# Mutating a minibinder against a bacterial Rrf2 family regulator

The target is a bacterial transcriptional regulator of the Rrf2 family. The site is mostly helical, with short adjoining loops, and carries several lysines and arginines alongside two tyrosines.

Target sequence: MRLSTKSRYGTRMLIDIAENYHDGPVSVAEIASRTGISEKYMEKLIRRLKRAGLVLSKRGPKGGHILAKPAGHITVGDVVRALEDWVVLKGCSAGKDACDTCARQNSCPTKIVWEQANAAMFQTLDAYTLQSLLKPGL

Starting binder, 68 residues: SNEEDAAMLKMLINMLKDMEPELRRAKEERGITSPEQLYQYARPYMDPELDDELLRRAAKEMLKILNQ

Predicted complex (target, then binder):
């Protein structure tokens, strides 16, 4: 089980948006300039974050991106769930829905172990909000 | 475009720099001496949709940094 660079860079992106919202929506170019994340990669991550309800976009010359909820209501776990294509507990290292289609689903001796591991991981990740990662003294 | 590839390459090098302590440890423990070995070690931690050729180029640059 591994968290990919998607989670790390998606979290950095959302922190940047949260820190810069006072001037209106934050553009991809502004985020790229501050973070070093390529605009192409950012657009890919933004599509997933929008689908997950974490980011909203505004079009036009004053457009950009904003958080869809307050930074104190978005957890690191929310970002990981939105960006990672696999969850260890969904299958035997197979892709999407492996456990749901597995003929051994009801007799799998390790299913409870993976369910408990996933719950423990997200218990930790959900304890940290984006707000908690911002610099103090704002 | 070439500008997009250059920006992506720079980002990939920075992703590997974010892993520098782990990569130094792996280099020492596994005897990593070539860019392909470094690439193969790092690849599982990277977004699977990232360009493999650009990431190999980033691994070459990162290995130079690790050898300093």
């Amino acid at each position: 089980m591994r968290l990919s660079t998607k989670s790390r860079y998606g979290t950095r992106m959302l922190i940047d948006i949260a820190e810069n919202y006072h001037d209106g929506p934050v553009s991809v170019a502004e985020i790229a300039s501050r973070t070093g994340i390529s605009e192409k990669y950012m657009e890919k991550l933004i599509r997933r974050l929008k689908r997950a309800g974490l980011v909203l976009s505004k079009r036009g010359p004053k457009g950009g991106h904003i958080l869809a909820k307050p930074a104190g209501h978005i957890t690191v776990g929310d970002v990981v769930r939105a960006l990672e294509d696999w969850v260890v507990l969904k299958g035997c290292s197979a892709g999407k829905d492996a456990c749901d289609t597995c003929a051994r689903q009801n007799s799998c001796p390790t299913k409870i172990v993976w369910e408990q591991a996933n719950a423990a991981m997200f218990q930790t990740l959900d304890a940290y909000t984006l707000q908690s990662l911002l610099k103090p003294g704002l | 475009s070439n500008e997009e590839d250059a920006a992506m390459l720079k980002m990939l090098i920075n992703m590997l720099k974010d892993m520098e302590p782990e990569l130094r440890r792996a280099k020492e423990e596994r005897g990593i001496t070539s860019p392909e070995q470094l690439y193969q070690y790092a690849r599982p931690y990277m977004d699977p949709e990232l360009d493999d050729e650009l990431l190999r180029r980033a691994a070459k640059e990162m290995l130079k940094i690790l050898n300093q």

Every structure and outcome here is a model's prediction, untested by experiment. Each variant is built on, and compared with, the best design so far, called the parent sequence.

At the outset, the binder's first helix lays Met11 against target Ile37, Ser38 and Tyr41, and Met15 against target Thr5, Tyr9 and Tyr41. The end of its second helix and the following loop meet the target from Arg2 to Lys6 and at Tyr41 and Lys44.

## p.Asp18Glu

The binder is changed by p.Asp18Glu, and predicted binding is greatly enhanced. In the first helix, Asp18 hydrogen-bonds to target Tyr9 and forms a salt bridge with Arg12. Glu18 keeps both, packs against Tyr9 and also pairs with Arg8. The extra methylene probably brings the carboxylate within reach of both arginines, outweighing the loss of binder Met15's backbone hydrogen bond to Tyr9 and Met46's packing on Thr5. This becomes the parent sequence.

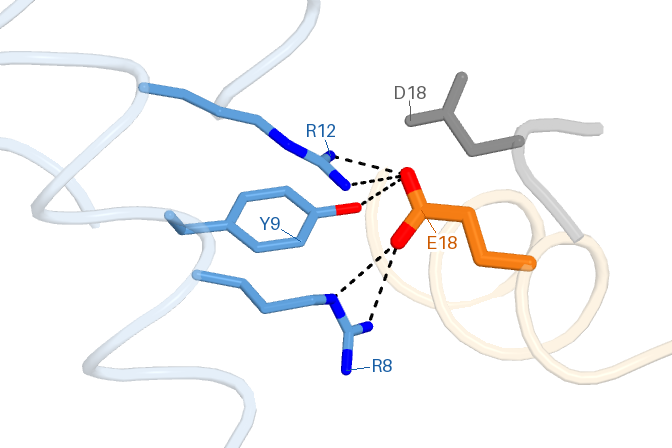
The p.Asp18Glu site, with the old side chain in gray, the new one in orange, and target Arg8, Tyr9 and Arg12 in blue. Only one of the repeated predictions is pictured each time, with dashes for its possible hydrogen bonds; the text follows the consensus of the predictions, so the two can differ.

## p.Asp47Leu

The p.Asp47Leu variant shows sharply reduced predicted binding and is dropped. In the binder's loop, Asp47 makes a backbone hydrogen bond to target Thr5, packs against Lys6 and Tyr41, hydrogen-bonds to Tyr41 and pairs with Lys44. Leucine yields no reliable model of the complex, plausibly because its similarly sized side chain offers neither charge nor hydrogen bonds.

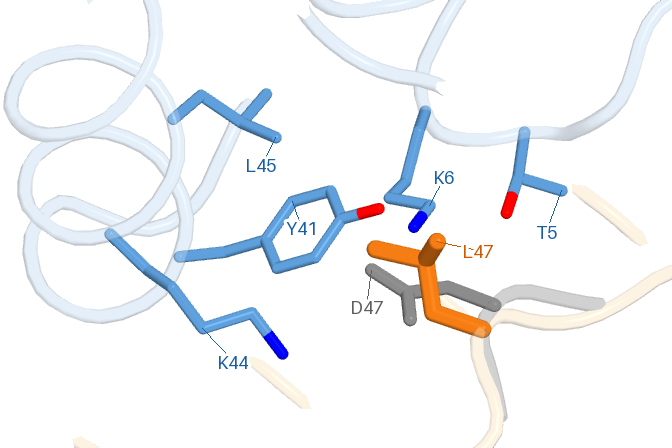
The p.Asp47Leu variant overlaid on the parent's pose, near target Thr5, Lys6, Tyr41, Lys44 and Leu45.

## p.Glu18Asp and p.Leu50Tyr

After p.Glu18Asp and p.Leu50Tyr, modelled binding deteriorates severely. The first shortens the acid serving target Arg8 and Arg12; the second puts a bulkier ring where the loop's Leu50 rests on target Tyr41. The binder can no longer be placed with confidence, and the blame cannot be divided. Neither is kept.

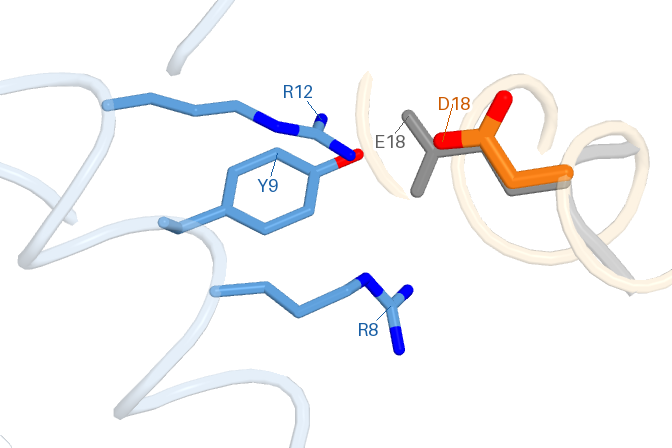
The p.Glu18Asp site overlaid on the parent's pose, with target Arg8, Tyr9 and Arg12.

## p.Pro48Glu

Essentially no effect on affinity is expected from p.Pro48Glu. The loop's Pro48 has no consistent partner, whereas Glu48 forms a salt bridge with target Lys6 but also lies near target Asp85. Attraction and repulsion may cancel. The parent sequence stands.

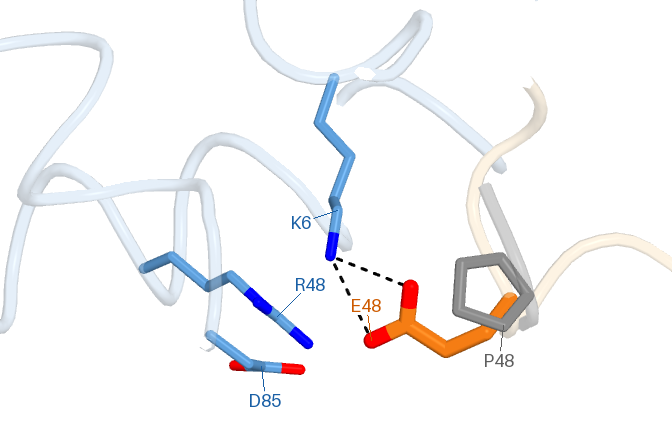
The p.Pro48Glu site with target Lys6, Arg48 and Asp85.

## p.Ala7Gln and p.Met8Glu

If you make p.Ala7Gln and p.Met8Glu in the first helix, predicted binding goes up. Ala7 only grazes target Ser38, while Gln7 packs against it and hydrogen-bonds to the backbone of Glu39. Glu8 trades methionine's packing on target Lys40 and Tyr41 for a salt bridge with Lys40. Either polar contact could explain the gain, and both mutations enter the parent sequence.

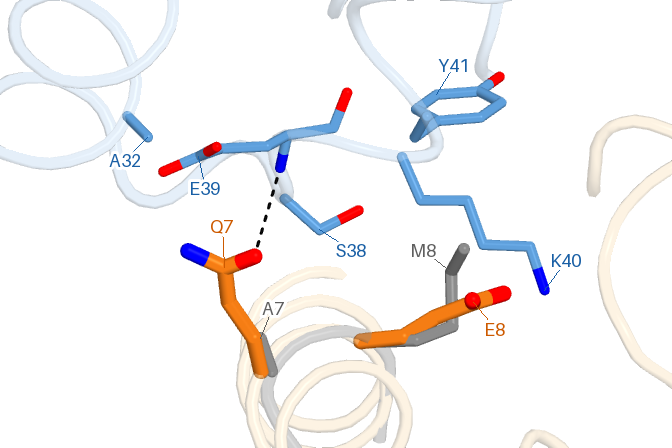
The p.Ala7Gln and p.Met8Glu sites with target Ala32, Ser38, Glu39, Lys40 and Tyr41.

## p.Glu18Asp

Placed alone in the updated parent sequence, p.Glu18Asp shifts predicted binding unfavorably. Asp18 holds the hydrogen bond to target Tyr9 but loses the packing against it and the salt bridges to Arg8 and Arg12. The charge is unchanged, which points to reach as the difference. Glu18 stays.

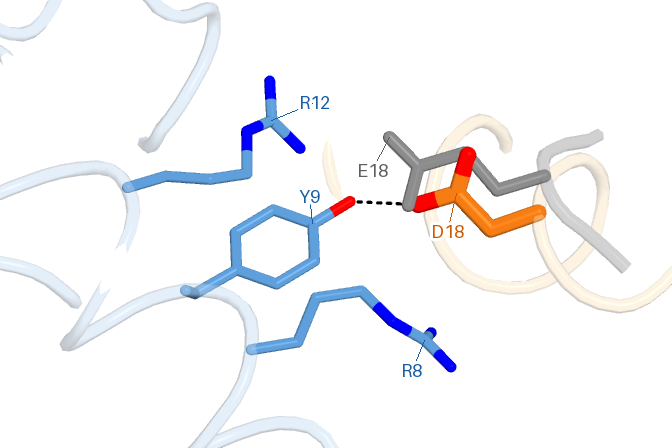
The p.Glu18Asp site with target Arg8, Tyr9 and Arg12.

## p.Asp47Ala

The binder is changed by p.Asp47Ala, and a severe impairment of binding is predicted. Alanine removes the carboxylate that hydrogen-bonds to target Tyr41, along with much of the packing against Lys6 and Tyr41, and no dependable pose emerges. Since both leucine and alanine fare badly, the missing polar group seems more important than size. Asp47 is retained.

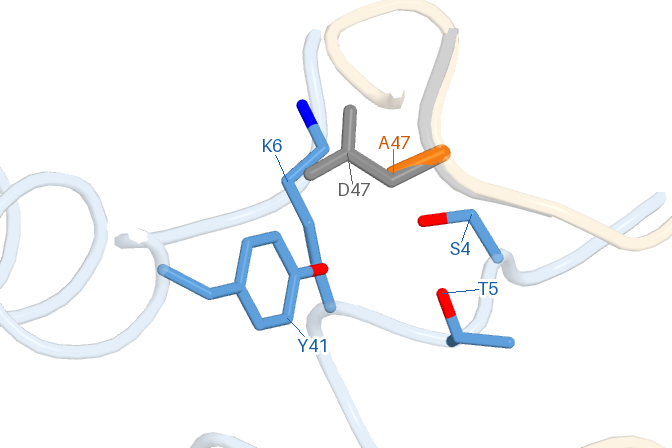
The p.Asp47Ala variant overlaid on the parent's pose, near target Ser4, Thr5, Lys6 and Tyr41.

## p.Glu18Gln and p.Pro44Phe

The variant with p.Glu18Gln and p.Pro44Phe shows much weaker predicted binding and is discarded. Glutamine has glutamate's length but cannot form salt bridges with target Arg8 and Arg12. Pro44, in the second helix, only brushes target Arg2, though replacing it could alter the local backbone. The docking is too uncertain to separate these possibilities.

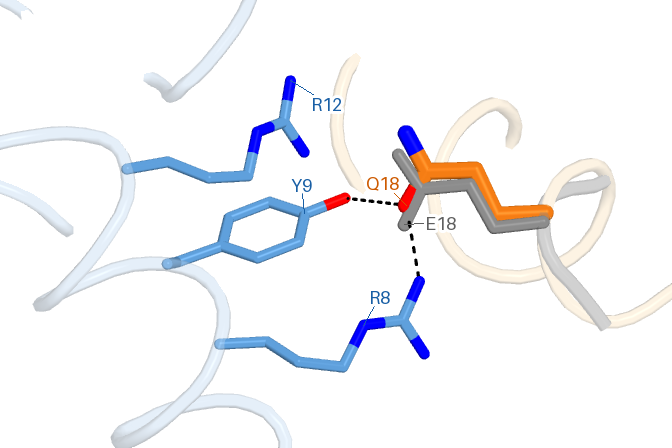
The p.Glu18Gln site with target Arg8, Tyr9 and Arg12.

## p.Glu8Lys and p.Tyr45Phe

Computed binding deteriorates steeply after p.Glu8Lys and p.Tyr45Phe, so neither is carried forward. Lys8 would put a positive charge where Glu8 pairs with target Lys40. Phe45 removes a hydroxyl from a second-helix residue lying lightly against target Arg2, Ser4 and Thr5. Repulsion is a reasonable suspect, but there is no trustworthy pose, and neither mutation is tried alone.

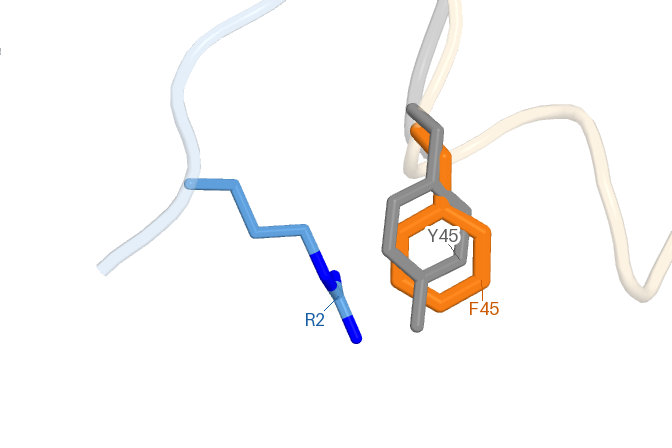
The p.Tyr45Phe site overlaid on the parent's pose, beside target Arg2.

## p.Met15Glu

The expected effect of p.Met15Glu on affinity is strongly detrimental. Glu15 still touches target Thr5 and gains a salt bridge to Arg8 and a hydrogen bond to Tyr9. However, methionine's packing on Tyr9 and Tyr41 disappears, and binder Glu18 loses its own hydrogen bond to Tyr9. Even beside an arginine, this position apparently needs nonpolar contact with the rings. Met15 stays.

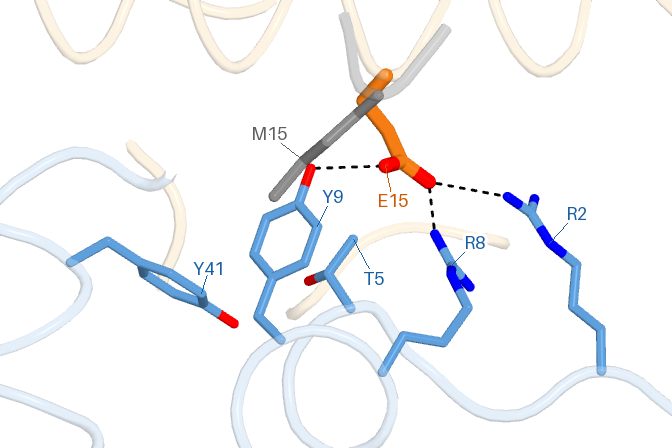
The p.Met15Glu site with target Arg2, Thr5, Arg8, Tyr9 and Tyr41.

## p.Gln7Ala and p.Leu50Ile

If you make p.Gln7Ala and p.Leu50Ile, predicted binding goes down. Ala7 gives up the hydrogen bond to the target's Glu39 backbone and most of the contact with Ser38, while Ile50 packs on target Tyr41 as leucine does. The visible loss is at position 7, although isoleucine's different branching may also matter. The parent sequence is unchanged.

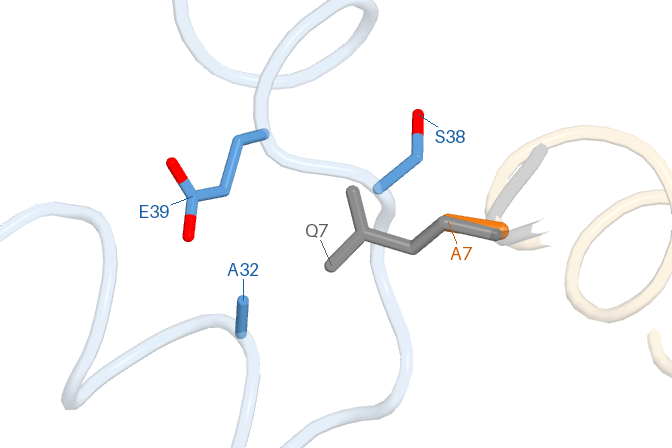
The p.Gln7Ala site with target Ala32, Ser38 and Glu39.

## p.Asp47Gln and p.Glu49Trp

Placed together in the parent sequence, p.Asp47Gln and p.Glu49Trp shift predicted binding far downward and are set aside. Gln47 is longer than the aspartate fitted against target Lys6 and Tyr41, and uncharged. Trp49 replaces a loop glutamate that hardly reaches target Lys44 and Arg48. No convincing pose results, and given the sensitivity of position 47, this says little about tryptophan itself.

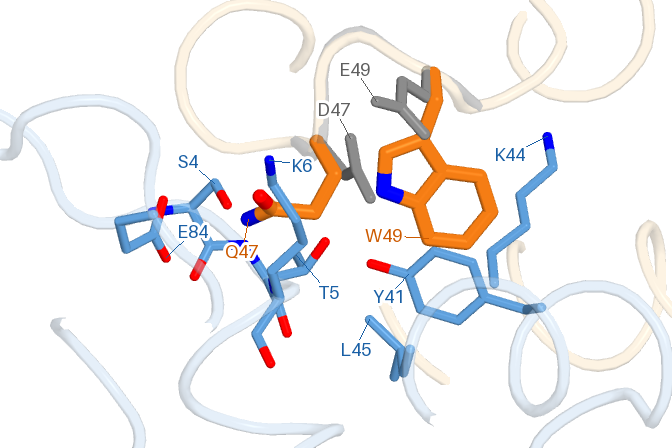
The p.Asp47Gln and p.Glu49Trp variant overlaid on the parent's pose, with target Ser4, Thr5, Lys6, Tyr41, Lys44, Leu45 and Glu84.

## p.Glu8Leu and p.Glu18Lys

The binder is changed by p.Glu8Leu and p.Glu18Lys, with a large predicted impairment of binding. Leu8 cannot form the salt bridge to target Lys40, and Lys18 would face target Arg8 and Arg12 with like charge. The model settles on no clear pose, possibly because the helix no longer complements this basic surface. Both glutamates stay.

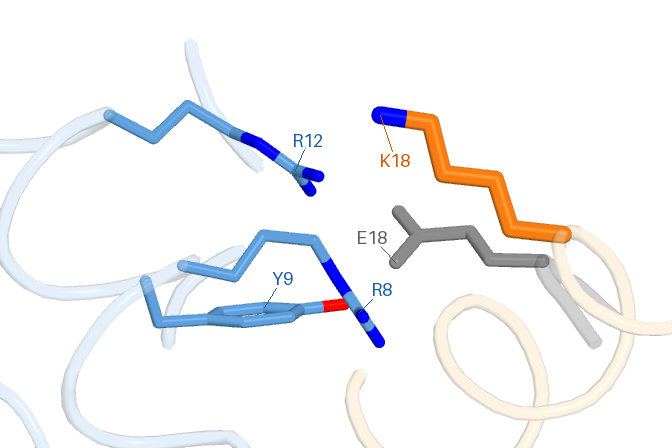
The p.Glu18Lys site overlaid on the parent's pose, with target Arg8, Tyr9 and Arg12.

## p.Glu18Leu

The p.Glu18Leu variant shows greatly reduced predicted binding and is not kept. Leucine might pack against target Tyr9, but it can neither hydrogen-bond to it nor pair with Arg8 and Arg12. The binder's position becomes uncertain, suggesting that packing alone is insufficient here.

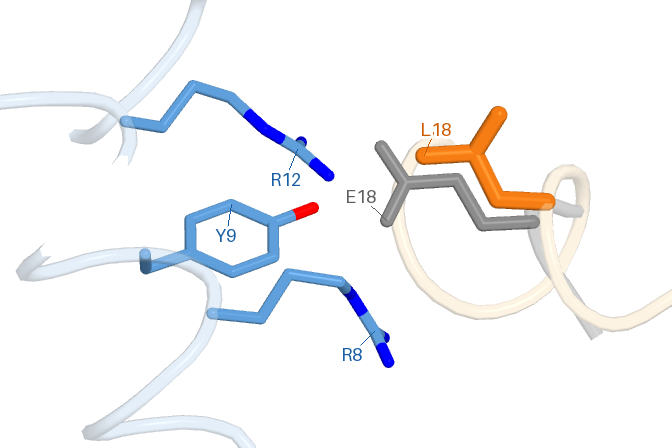
The p.Glu18Leu variant overlaid on the parent's pose, near target Arg8, Tyr9 and Arg12.

## p.Tyr45Phe and p.Asp47Ser

After p.Tyr45Phe and p.Asp47Ser, modelled binding deteriorates drastically, and no credible pose remains. Tyr45 has only slight contact with the target's N-terminal stretch, while serine, though polar, is neutral and may be too short to replace Asp47 against target Tyr41. That fits the other substitutions at 47, without clearing Phe45. Both are dropped.

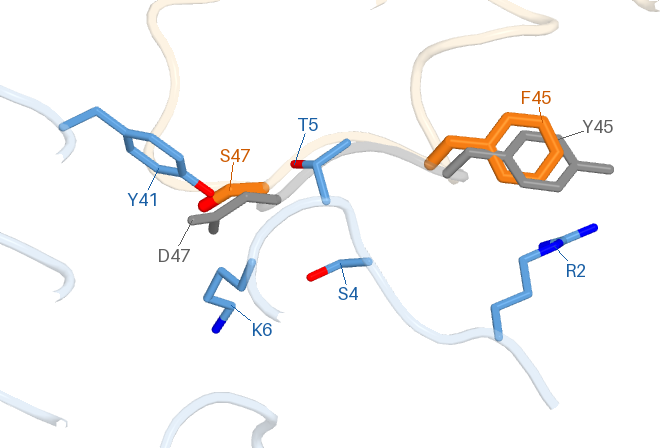
The p.Tyr45Phe and p.Asp47Ser variant overlaid on the parent's pose, with target Arg2, Ser4, Thr5, Lys6 and Tyr41.

## p.Pro48Glu and p.Glu49Phe

The expected effect of p.Pro48Glu with p.Glu49Phe on affinity is strongly beneficial. Where Glu49 makes only glancing contact, Phe49 packs among target Lys6, Tyr41, Lys44, Leu45 and Arg48, and makes a backbone hydrogen bond to Lys44. Unlike the unengaged proline, Glu48 packs on target Lys6 and forms salt bridges with it and Arg48, though Asp85 remains close. Binder Asp47 also gains hydrogen bonds to target Thr5 and the Lys6 backbone.

Because p.Pro48Glu alone makes little difference in an earlier parent, phenylalanine probably drives the gain, perhaps with Glu48's help. Lysine and arginine have long aliphatic stems, which can join a tyrosine and a leucine in cradling a ring. Both mutations enter the parent sequence.

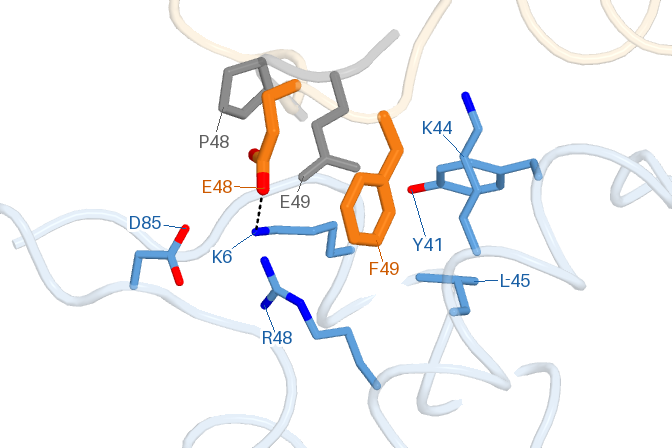
The p.Pro48Glu and p.Glu49Phe sites with target Lys6, Tyr41, Lys44, Leu45, Arg48 and Asp85.

## p.Gln7Asn and p.Glu18Gln

If you make p.Gln7Asn and p.Glu18Gln, predicted binding falls a long way. The shorter Asn7 scarcely meets target Ser38 and misses the Glu39 backbone. Gln18 hydrogen-bonds to target Arg8 but loses the salt bridges and the bond to Tyr9. Binder Asp47 also loses its backbone hydrogen bond to Thr5. New contacts, from binder Tyr45 to target Arg2 and binder Asp51 to target Lys40, evidently do not compensate. Neither mutation is kept.

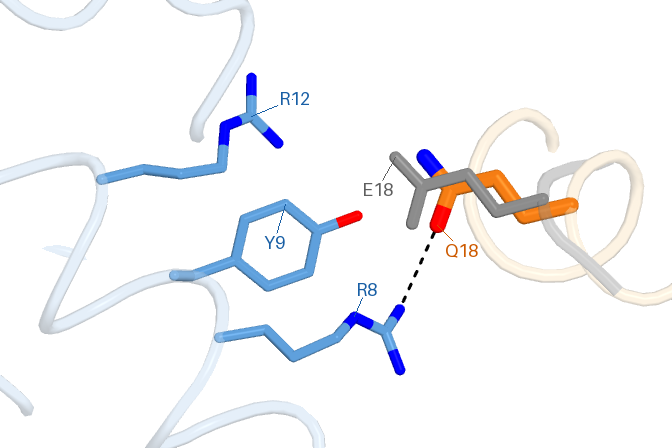
The p.Glu18Gln site with target Arg8, Tyr9 and Arg12.

## The resulting design

The best design carries p.Ala7Gln, p.Met8Glu, p.Asp18Glu, p.Pro48Glu and p.Glu49Phe. It is predicted to bind far better than the start, with a confidently modelled interface.

Final sequence: SNEEDAQELKMLINMLKEMEPELRRAKEERGITSPEQLYQYARPYMDEFLDDELLRRAAKEMLKILNQ

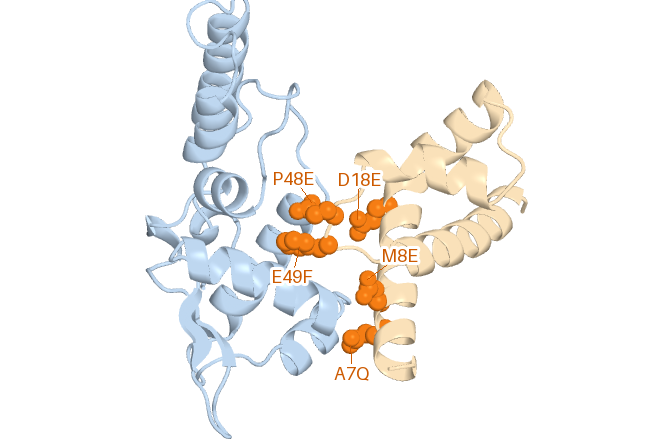
The whole final complex, with the target in pale blue, the binder in pale orange and the mutated side chains as orange spheres.

## What this target wants

The predictions favor nonpolar packing around target Tyr41, flanked by precisely placed acids. That ring is covered by binder Met11, Met15, Phe49 and Leu50. Position 15 appears to need a hydrophobic side chain, and 49 suits phenylalanine; Met11 is never varied.

Among the acids, the models prefer glutamate at binder position 18, long enough for target Arg8 and Arg12, and aspartate at 47, hydrogen-bonded to target Thr5 and Tyr41. Binder Gln7 against the target's Glu39 backbone, Glu8 against Lys40, and Glu48 against Lys6 and Arg48 are supported only in combination with other mutations.

The predictions argue against replacing Asp47, against shortening, neutralizing or reversing the charge of Glu18, and against trading Met15's packing for an acid. A new salt bridge seems most useful when it leaves the central packing and neighboring hydrogen bonds intact.